# Swaps in an antibody Fv against a pyridoxamine 5'-phosphate oxidase family protein

Target sequence: MSTQTIPAKAPARLLQERNIWLATNRPDGRPHLTPIWFIWQEDKIFICMKPDSVKARNLAANNAVALSLEDGSDVVICEGTAEYVAPPWSPALMAAFKAKYNWQIDEDKDYGHVMAITPQKWLSWGPA

Starting Fv: VH: QVQLVQSGAEVRKPGASVKVSCKASGDIFKYSDISWVRQAPGQGLEWMGGIIVALGKTNYAQAFQGRVTITANESTSTAYMELSSLRSEDTAIYYCARLSHYAWGLAYWGAGTLVTVSS VL: DIQMTQSPSTLSASIGDRVTITCRASEGISKYLAWYQQKPGKAPKLLIYKASNLESGAPSRFSGSGSGTDFTLTISSLQPDDFATYYCQQSYSGILTFGGGTKLEIK

The two are predicted to dock like this:
């Protein structure tokens, strides 16, 4: 089922589930798919990546994304757009990454690039 | 590796304007946070302002509000700083510098551009 | 704008000395304080970031400490290459500010 509003089951799953699959577009149009750690906060999905990663380059050229939680039978898919989040990052965001992943993103020399994904469309189906 | 190449030295009369360029390479320019820092002869470092290129967002130090304009051109990977209503005390070296995402500090610096304001 | 007060403004020391430079913010900036080294005629170099992290390539004799409003830069044993001017700078806000600098001179 496709909706503009978040499915009722999605908030709890987004808070608790550890991985989300991220689809981005390469400059030549070929798809790119990779798992990533994420924070659901303020109606956005926040991700943190290496500044020189394939996904960071893809998002610089085309910020359209699709995201899927891992369960292929109890499905939550999000389509949206990614926007750069410049330092200084909010204390709440940093605390959320620390709580969920034991990850101090502001201390990680290799991962200093944050994007916020604004959902625009949800797809969901499967058992309650 | 990030490199910042600045335009050459400038001489101006009081009341004029100057525009200094800073061409970046070695990283994705759209995700750059570029600062401008000046240093008058024998003086300390003074942050003037900066631009977050992806957002088109500028911040200016209170002392320069209204006189400085910072812009960026993504197609040429170049940032600009324009300082208006020049006075003799604006004689300084003007640096561009890029914020490091991991450090939240100015990790990459241009060589500087000398601007001389004299009658 | 957050004011950064750096002391001393000038410090004379001998090779081998332990040196401490201090920096005070006008309001809490957590750990978001950087230290820069500048030699005459050169652009500044980032030395310490987030109060205590040594930038890649910086000598291990440099260390930083502090949080909130009070910060220190320490050189454990001064070398000839360390005679320079040092600046602190806060990156807590979108308006960055530098301390006034500390010129470290040979005694």
């Amino acid at each position: 089922m496709s909706t503009q509003t978040i499915p009722a089951k999605a908030p709890a799953r987004l808070l608790q589930e550890r991985n989300i699959w991220l689809a981005t577009n390469r400059p030549d149009g070929r798809p790119h798919l990779t798992p990533i750690w994420f924070i659901w906060q303020e109606d956005k999905i926040f991700i943190c990546m290496k500044p020189d990663s394939v996904k960071a380059r893809n998002l610089a050229a085309n910020n359209a994304v699709a995201l899927s939680l891992e369960d292929g039978s109890d499905v939550v898919i999000c389509e949206g757009t990614a926007e750069y989040v410049a330092p200084p990052w909010s204390p709440a965001l940093m605390a959320a990454f620390k709580a969920k992943y034991n990850w101090q993103i502001d201390e990680d020399k290799d991962y200093g690039h944050v994007m916020a994904i604004t959902p625009q469309k949800w797809l969901s189906w499967g058992p309650a | 590796q990030v490199q910042l190449v600045q335009s050459g030295a400038e001489v101006r009369k009081p009341g004029a304007s100057v525009k200094v360029s800073c061409k970046a390479s070695g990283d994705i320019f759209k995700y750059s946070d570029i600062s401008w820092v000046r240093q008058a002869p024998g003086q300390g470092l003074e942050w003037m302002g900066g631009i977050i290129v992806a957002l088109g967002k500028t911040n200016y130090a209170q002392a320069f509000q209204g006189r400085v304009t910072i812009t960026a051109n993504e197609s040429t990977s170049t940032a600009y700083m324009e300082l208006s209503s020049l006075r003799s005390e604006d004689t300084a070296i003007y640096y561009c510098a890029r914020l490091s995402h991991y450090a939240w500090g100015l990790a990459y610096w241009g060589a500087g551009t000398l601007v001389t304001v004299s009658s | 704008d957050i004011q950064m007060t750096q002391s001393p403004s000038t410090l004379s020391a001998s090779i081998g000395d332990r040196v401490t430079i201090t920096c005070r913010a006008s309001e809490g900036i957590s750990k978001y304080l950087a230290w820069y080294q500048q030699k005459p005629g050169k652009a500044p170099k980032l030395l310490i970031y987030k109060a205590s992290n040594l930038e890649s390539g910086a000598p291990s004799r440099f260390s930083g400490s502090g949080s909130g409003t009070d910060f220190t830069l320490t050189i454990s044993s001064l070398q000839p290459d360390d005679f320079a001017t040092y600046y602190c700078q806060q990156s807590y806000s979108g308006i960055l500010t530098f301390g006034g600098g500390t010129k470290l001179e040979i005694k």

The target was a pyridoxamine 5'-phosphate oxidase family protein from an Anaerolineales bacterium, possibly a single domain of it. All structures and binding outcomes here were computed, and none came from an assay. Numbering is sequential along each chain. Binder residues carry VH or VL, and unprefixed residues are the target's.

The site ran from a helix bearing A56, R57, L59 and A60, across strand residues Y84, H113 and M115, to two loops. In the starting model, VH Y31 lay against the helix and strands, VH H101 hydrogen-bonded to Y84, and VH W104 rested on the loop containing P87, P88 and W89. VL K31, VL Y32 and VL K50 met the acidic loop around D106 and E107. This design was the first reference, meaning the best so far.

## Round 1: VH Y31W + VH L55Y + VH K57T + VL I95P

These swaps seemed to help predicted binding and became the reference. VH W31 kept the tyrosine's packing partners, added L59, and moved its backbone hydrogen bond from A60 to A56. Where leucine had grazed Y84, VH Y55 packed against Y84 and A86 and bonded to their backbones. The larger rings plausibly covered the surface better, though neither was tested alone.

VH T57 and VL P95 made no lasting contact. VH H101 gained P51 but lost its bond to Y84, and VL Y32 lost its bond to D106.

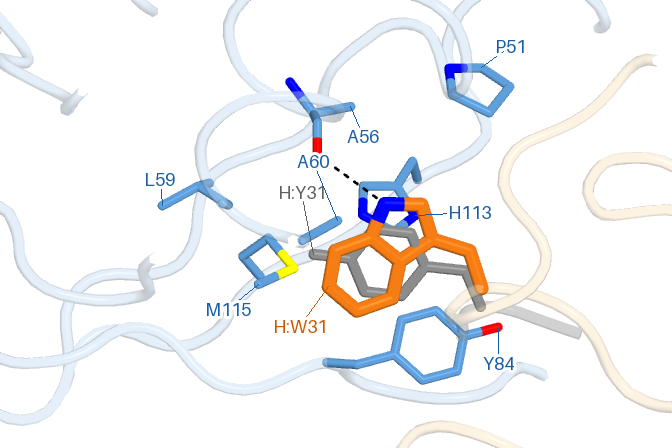
VH Y31W near A56, L59, A60 and Y84, with the old side chain gray, the new one orange and target residues blue. Here and below, any dashes link polar atoms that lie close in one sampled model; the description keeps to bonds found in a majority of the models.

## Round 2: VH I52V + VL Y92A + VL G94Q

Checked in silico, this set looked like an upgrade and was carried forward. The shorter VH V52 touched both Y84 and A86, where isoleucine had reached only Y84, suggesting a closer fit. VL A92 skimmed P88 as tyrosine had, and VL Q94 stayed clear of the target. VL Y32 regained its bond to D106, which may also have contributed.

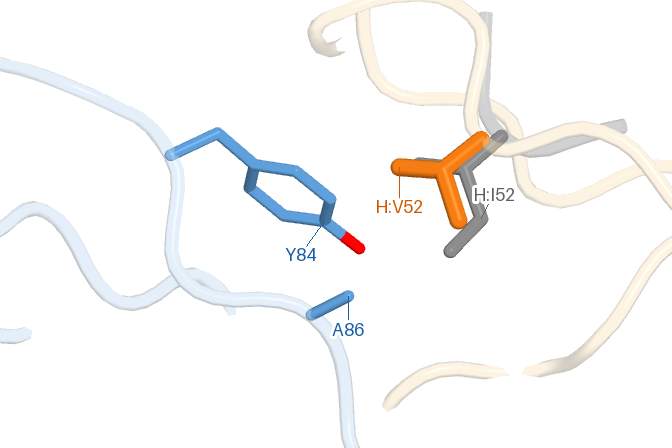
VH I52V beside Y84 and A86.

## Round 3: VH I28T + VH H101S + VL S91A

With these swaps, the binder was predicted to bind far worse, and the reference stood. No reliable pose emerged. VH I28 had packed against A56 and R57, while VH H101 had touched P51 and G112 and, in this reference, bonded to Y84 again. Smaller polar side chains may have weakened both footholds. VL S91 had only brushed P88.

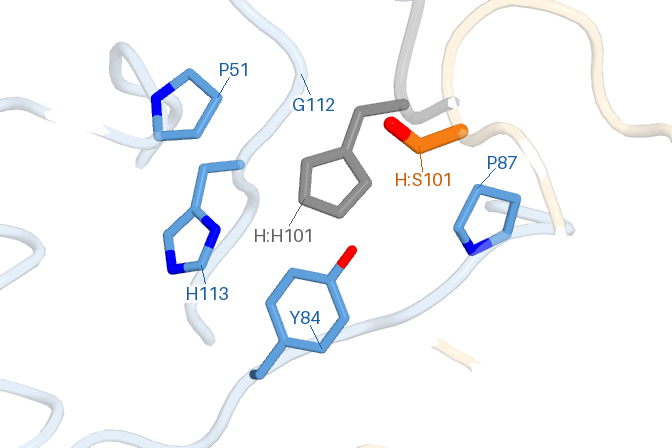
VH H101S with P51, Y84 and G112.

## Round 4: VH G56N + VH L99F + VH G105A

The expected effect on affinity was strongly detrimental, and the set was dropped. VH L99 had rested on P87, and neither glycine had held a steady contact. Phenylalanine may have crowded the interface, or the loops may have needed glycine's flexibility, but the variant's placement was too uncertain to tell.

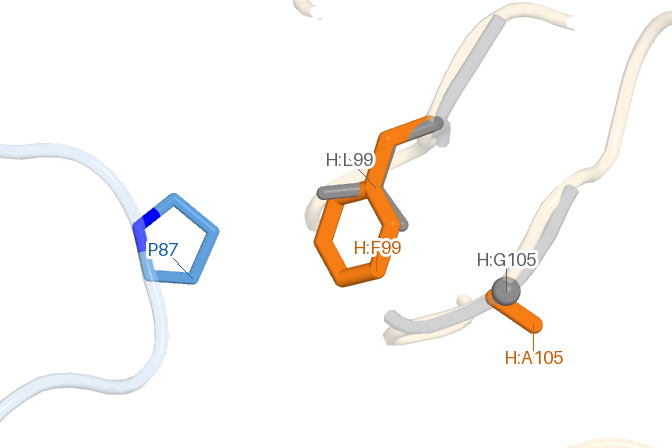
VH L99F + VH G105A with P87.

## Round 5: VH I28T + VH H101S + VH L106F

This combination seemed to hurt modelled binding badly and was not kept. VH T28 let go of A56 and R57. VH S101 bonded to the G112 backbone but lacked histidine's packing and its bond to Y84. VH F106 stayed off the target. Although VH W31 gained packing on A56, VH V52, VH A54 and VH Y55 lost interactions at Y84 or A86, suggesting a disturbance that spread to the neighbouring loop.

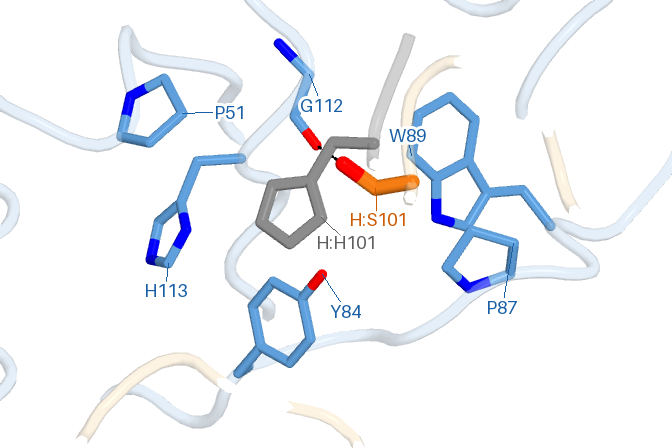
VH H101S among P51, Y84, P87 and G112.

## Round 6: VH I28V + VH V52W + VH L99E + VL Y32H

In silico this looked like a major downgrade, leaving the reference unchanged. The old residues had touched the helix, Y84 and A86, P87, and D106, respectively. With no dependable new pose, the cause stayed open. Tryptophan may have been too bulky beside Y84, and burying glutamate against nonpolar P87 would probably be costly.

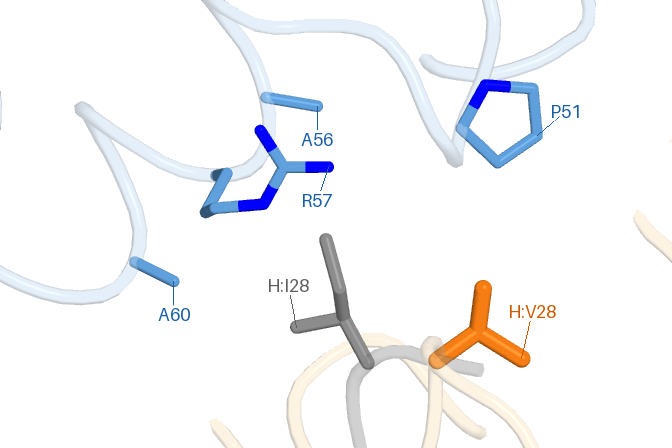
VH I28V near A56 and R57, with the variant laid onto the earlier design's pose.

## Round 7: VH V52I + VH L99M + VH H101S + VL A92Y

As for this set, the binder ended up far worse in predicted binding, and it was discarded. It could not be placed with confidence. VH I52 and VL Y92 merely restored starting residues, so suspicion fell more on replacing the leucine against P87 and the histidine against Y84 and G112.

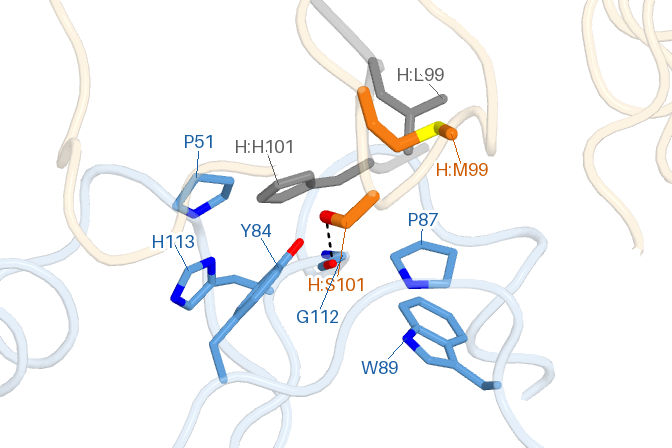
VH H101S + VH L99M with Y84, P87 and G112.

## Round 8: VH W31A + VH D33E + VH W104Y + VL N53S

The computed effect on affinity was severely detrimental, and the reference held. No trustworthy pose was found. VH W31 had bridged helix and strands, and VH W104 had covered P87, P88, W89, M94 and D106, so shrinking both probably sacrificed much buried surface. Lengthening VH D33 may also have disturbed its hydrogen bond to Y84. VL N53 had scarcely reached E107.

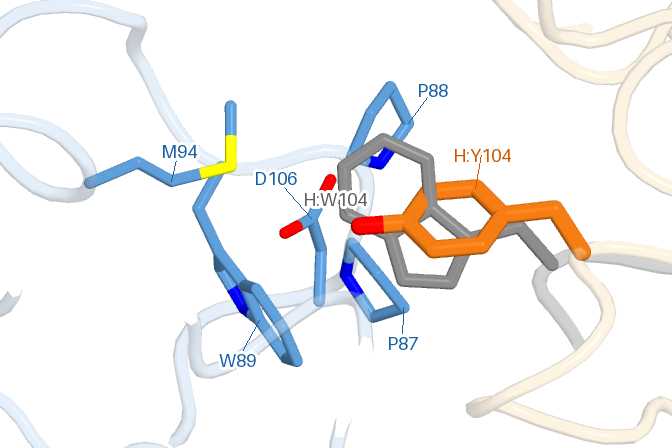
VH W104Y with P87, P88, W89, M94 and D106.

## Round 9: VH V53P + VH H101S + VL S91A

These swaps appeared to damage predicted binding heavily and were set aside. VH S101 touched P87 and bonded to the G112 backbone, but again lost the Y84 bond. VH P53 made no steady contact, and VL A91 remained marginal at P88. Elsewhere, VH I28 lost R57, VH W31 its bond to A56, and VH V52 its contact with A86. Either the serine or the rigid proline could have shifted the loops.

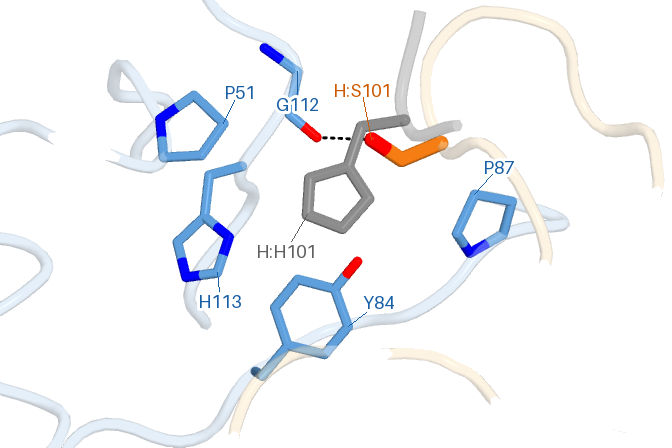
VH H101S near Y84, P87 and G112.

## Round 10: VH Y55W + VH L99V + VL S91L

Checked computationally, this looked like a downgrade and was not adopted. VH W55 still packed against Y84 and A86 but made neither backbone hydrogen bond, perhaps for want of tyrosine's hydroxyl. The shorter VH V99 no longer held P87, and VL L91 lost serine's faint touch on P88.

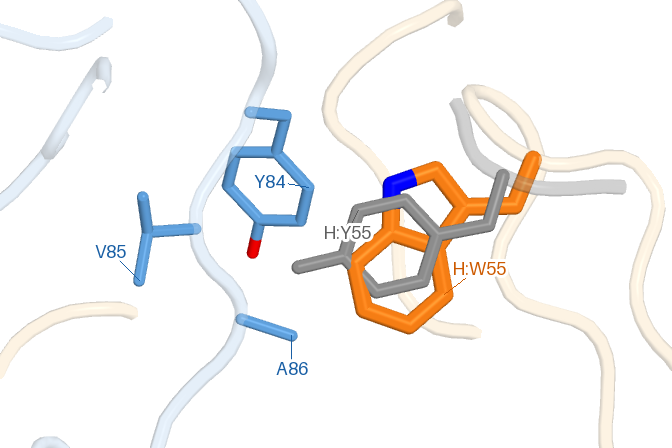
VH Y55W beside Y84, V85 and A86.

## Round 11: VH Y55K + VH L106F + VL S91A

Here the binder ended up binding better in the prediction, and it became the reference. VH K55 kept the bond to the Y84 backbone, plausibly by donating to its carbonyl, while giving up the packing and the A86 bond. VH F106 had no steady contact, and VL A91 still only grazed P88. These contacts did not explain the gain.

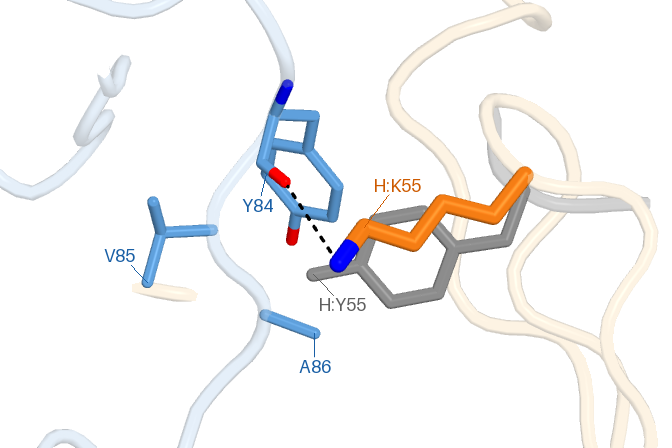
VH Y55K beside Y84, V85 and A86.

## Round 12: VH W31F + VH H101L + VH W104L + VL K50H

The predicted effect on affinity was sharply detrimental, so nothing was carried forward. VH F31 kept its packing but, having no side-chain donor, lost the A56 bond. VH L101 touched P87 and G112 without bonding to Y84. VH L104 retained P87 and P88 but missed W89 and D106. VL H50 preserved the D106 backbone bond. New contacts from VH I28 to A56 and VL N53 to E107 apparently could not compensate.

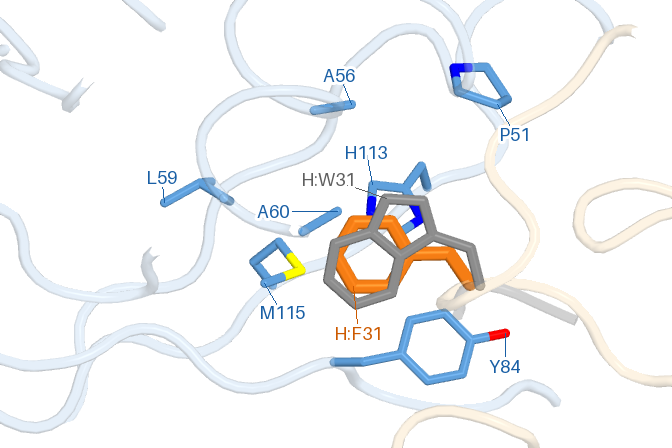
VH W31F with A56, L59, A60 and Y84.

## Round 13: VL Y32N + VL Y49S + VL K50I + VL S56D

This set seemed to hurt computed binding greatly, and the reference stayed. VL N32 and VL I50 lost their bonds to D106, and the unchanged VL K31 lost its salt bridges to D106 and E107. VL S49 gave up a slight contact with K109, while VL D56 kept one. The likeliest cause was the lost grip on the acidic loop.

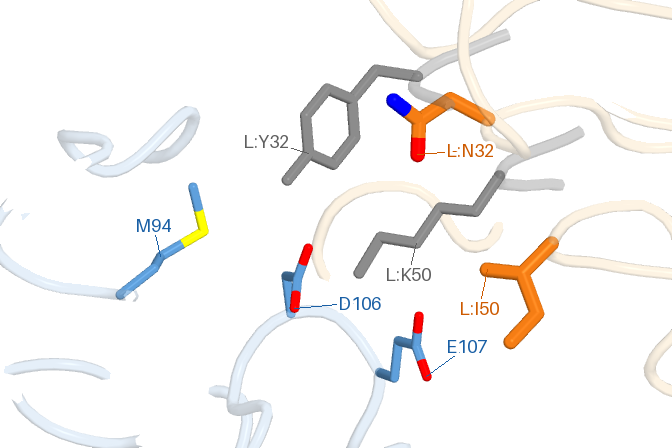
VL K50I + VL Y32N with M94, D106 and E107.

## Round 14: VH D33G + VH H101F + VL Y49F + VL K50N

In silico, these swaps looked like a steep downgrade and were dropped. No convincing pose remained. VH D33 and VH H101 had both hydrogen-bonded to Y84, and neither replacement had a polar side chain to do so, a plausible cause. Shortening VL K50 also put its D106 bond at risk, whereas VL Y49 had only skirted K109.

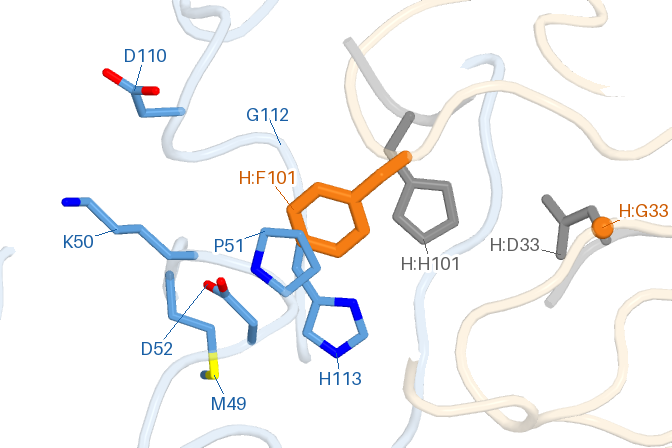
VH H101F + VH D33G near P51, G112 and H113, with the variant laid onto the earlier design's pose.

## The final design

The best design came from round 11 and combined the swaps of rounds 1, 2 and 11. Its predicted binding was far better than the start's, with moderate confidence in the modelled interface.

Final Fv: VH: QVQLVQSGAEVRKPGASVKVSCKASGDIFKWSDISWVRQAPGQGLEWMGGIVVAKGTTNYAQAFQGRVTITANESTSTAYMELSSLRSEDTAIYYCARLSHYAWGFAYWGAGTLVTVSS VL: DIQMTQSPSTLSASIGDRVTITCRASEGISKYLAWYQQKPGKAPKLLIYKASNLESGAPSRFSGSGSGTDFTLTISSLQPDDFATYYCQQAASQPLTFGGGTKLEIK

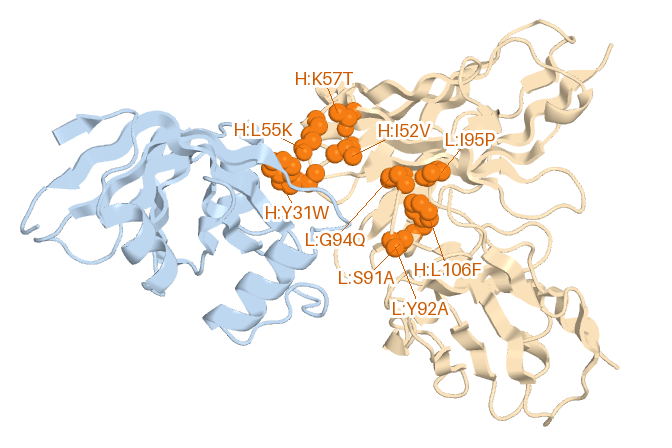
The final complex, with the target pale blue, the binder pale orange and side chains that differ from the start as orange spheres.

## What this target wants

The predictions favored two large aromatic anchors: VH W31, which combined broad packing with a bond to the A56 backbone, and VH W104, which covered P87, P88 and W89. Around Y84 they favored hydrogen-bonding side chains at VH D33 and VH H101, a compact hydrophobe at VH V52, and a backbone partner such as VH K55. The acidic loop was best matched by positive charges and donors at VL K31, VL Y32 and VL K50.

The predictions disfavored sets that shrank the tryptophans, stripped those VL donors, or replaced VH I28 or VH L99. Every set that replaced VH H101, whether with serine, leucine or phenylalanine, fared far worse. Because swaps always came in groups, each single-position preference remains an inference.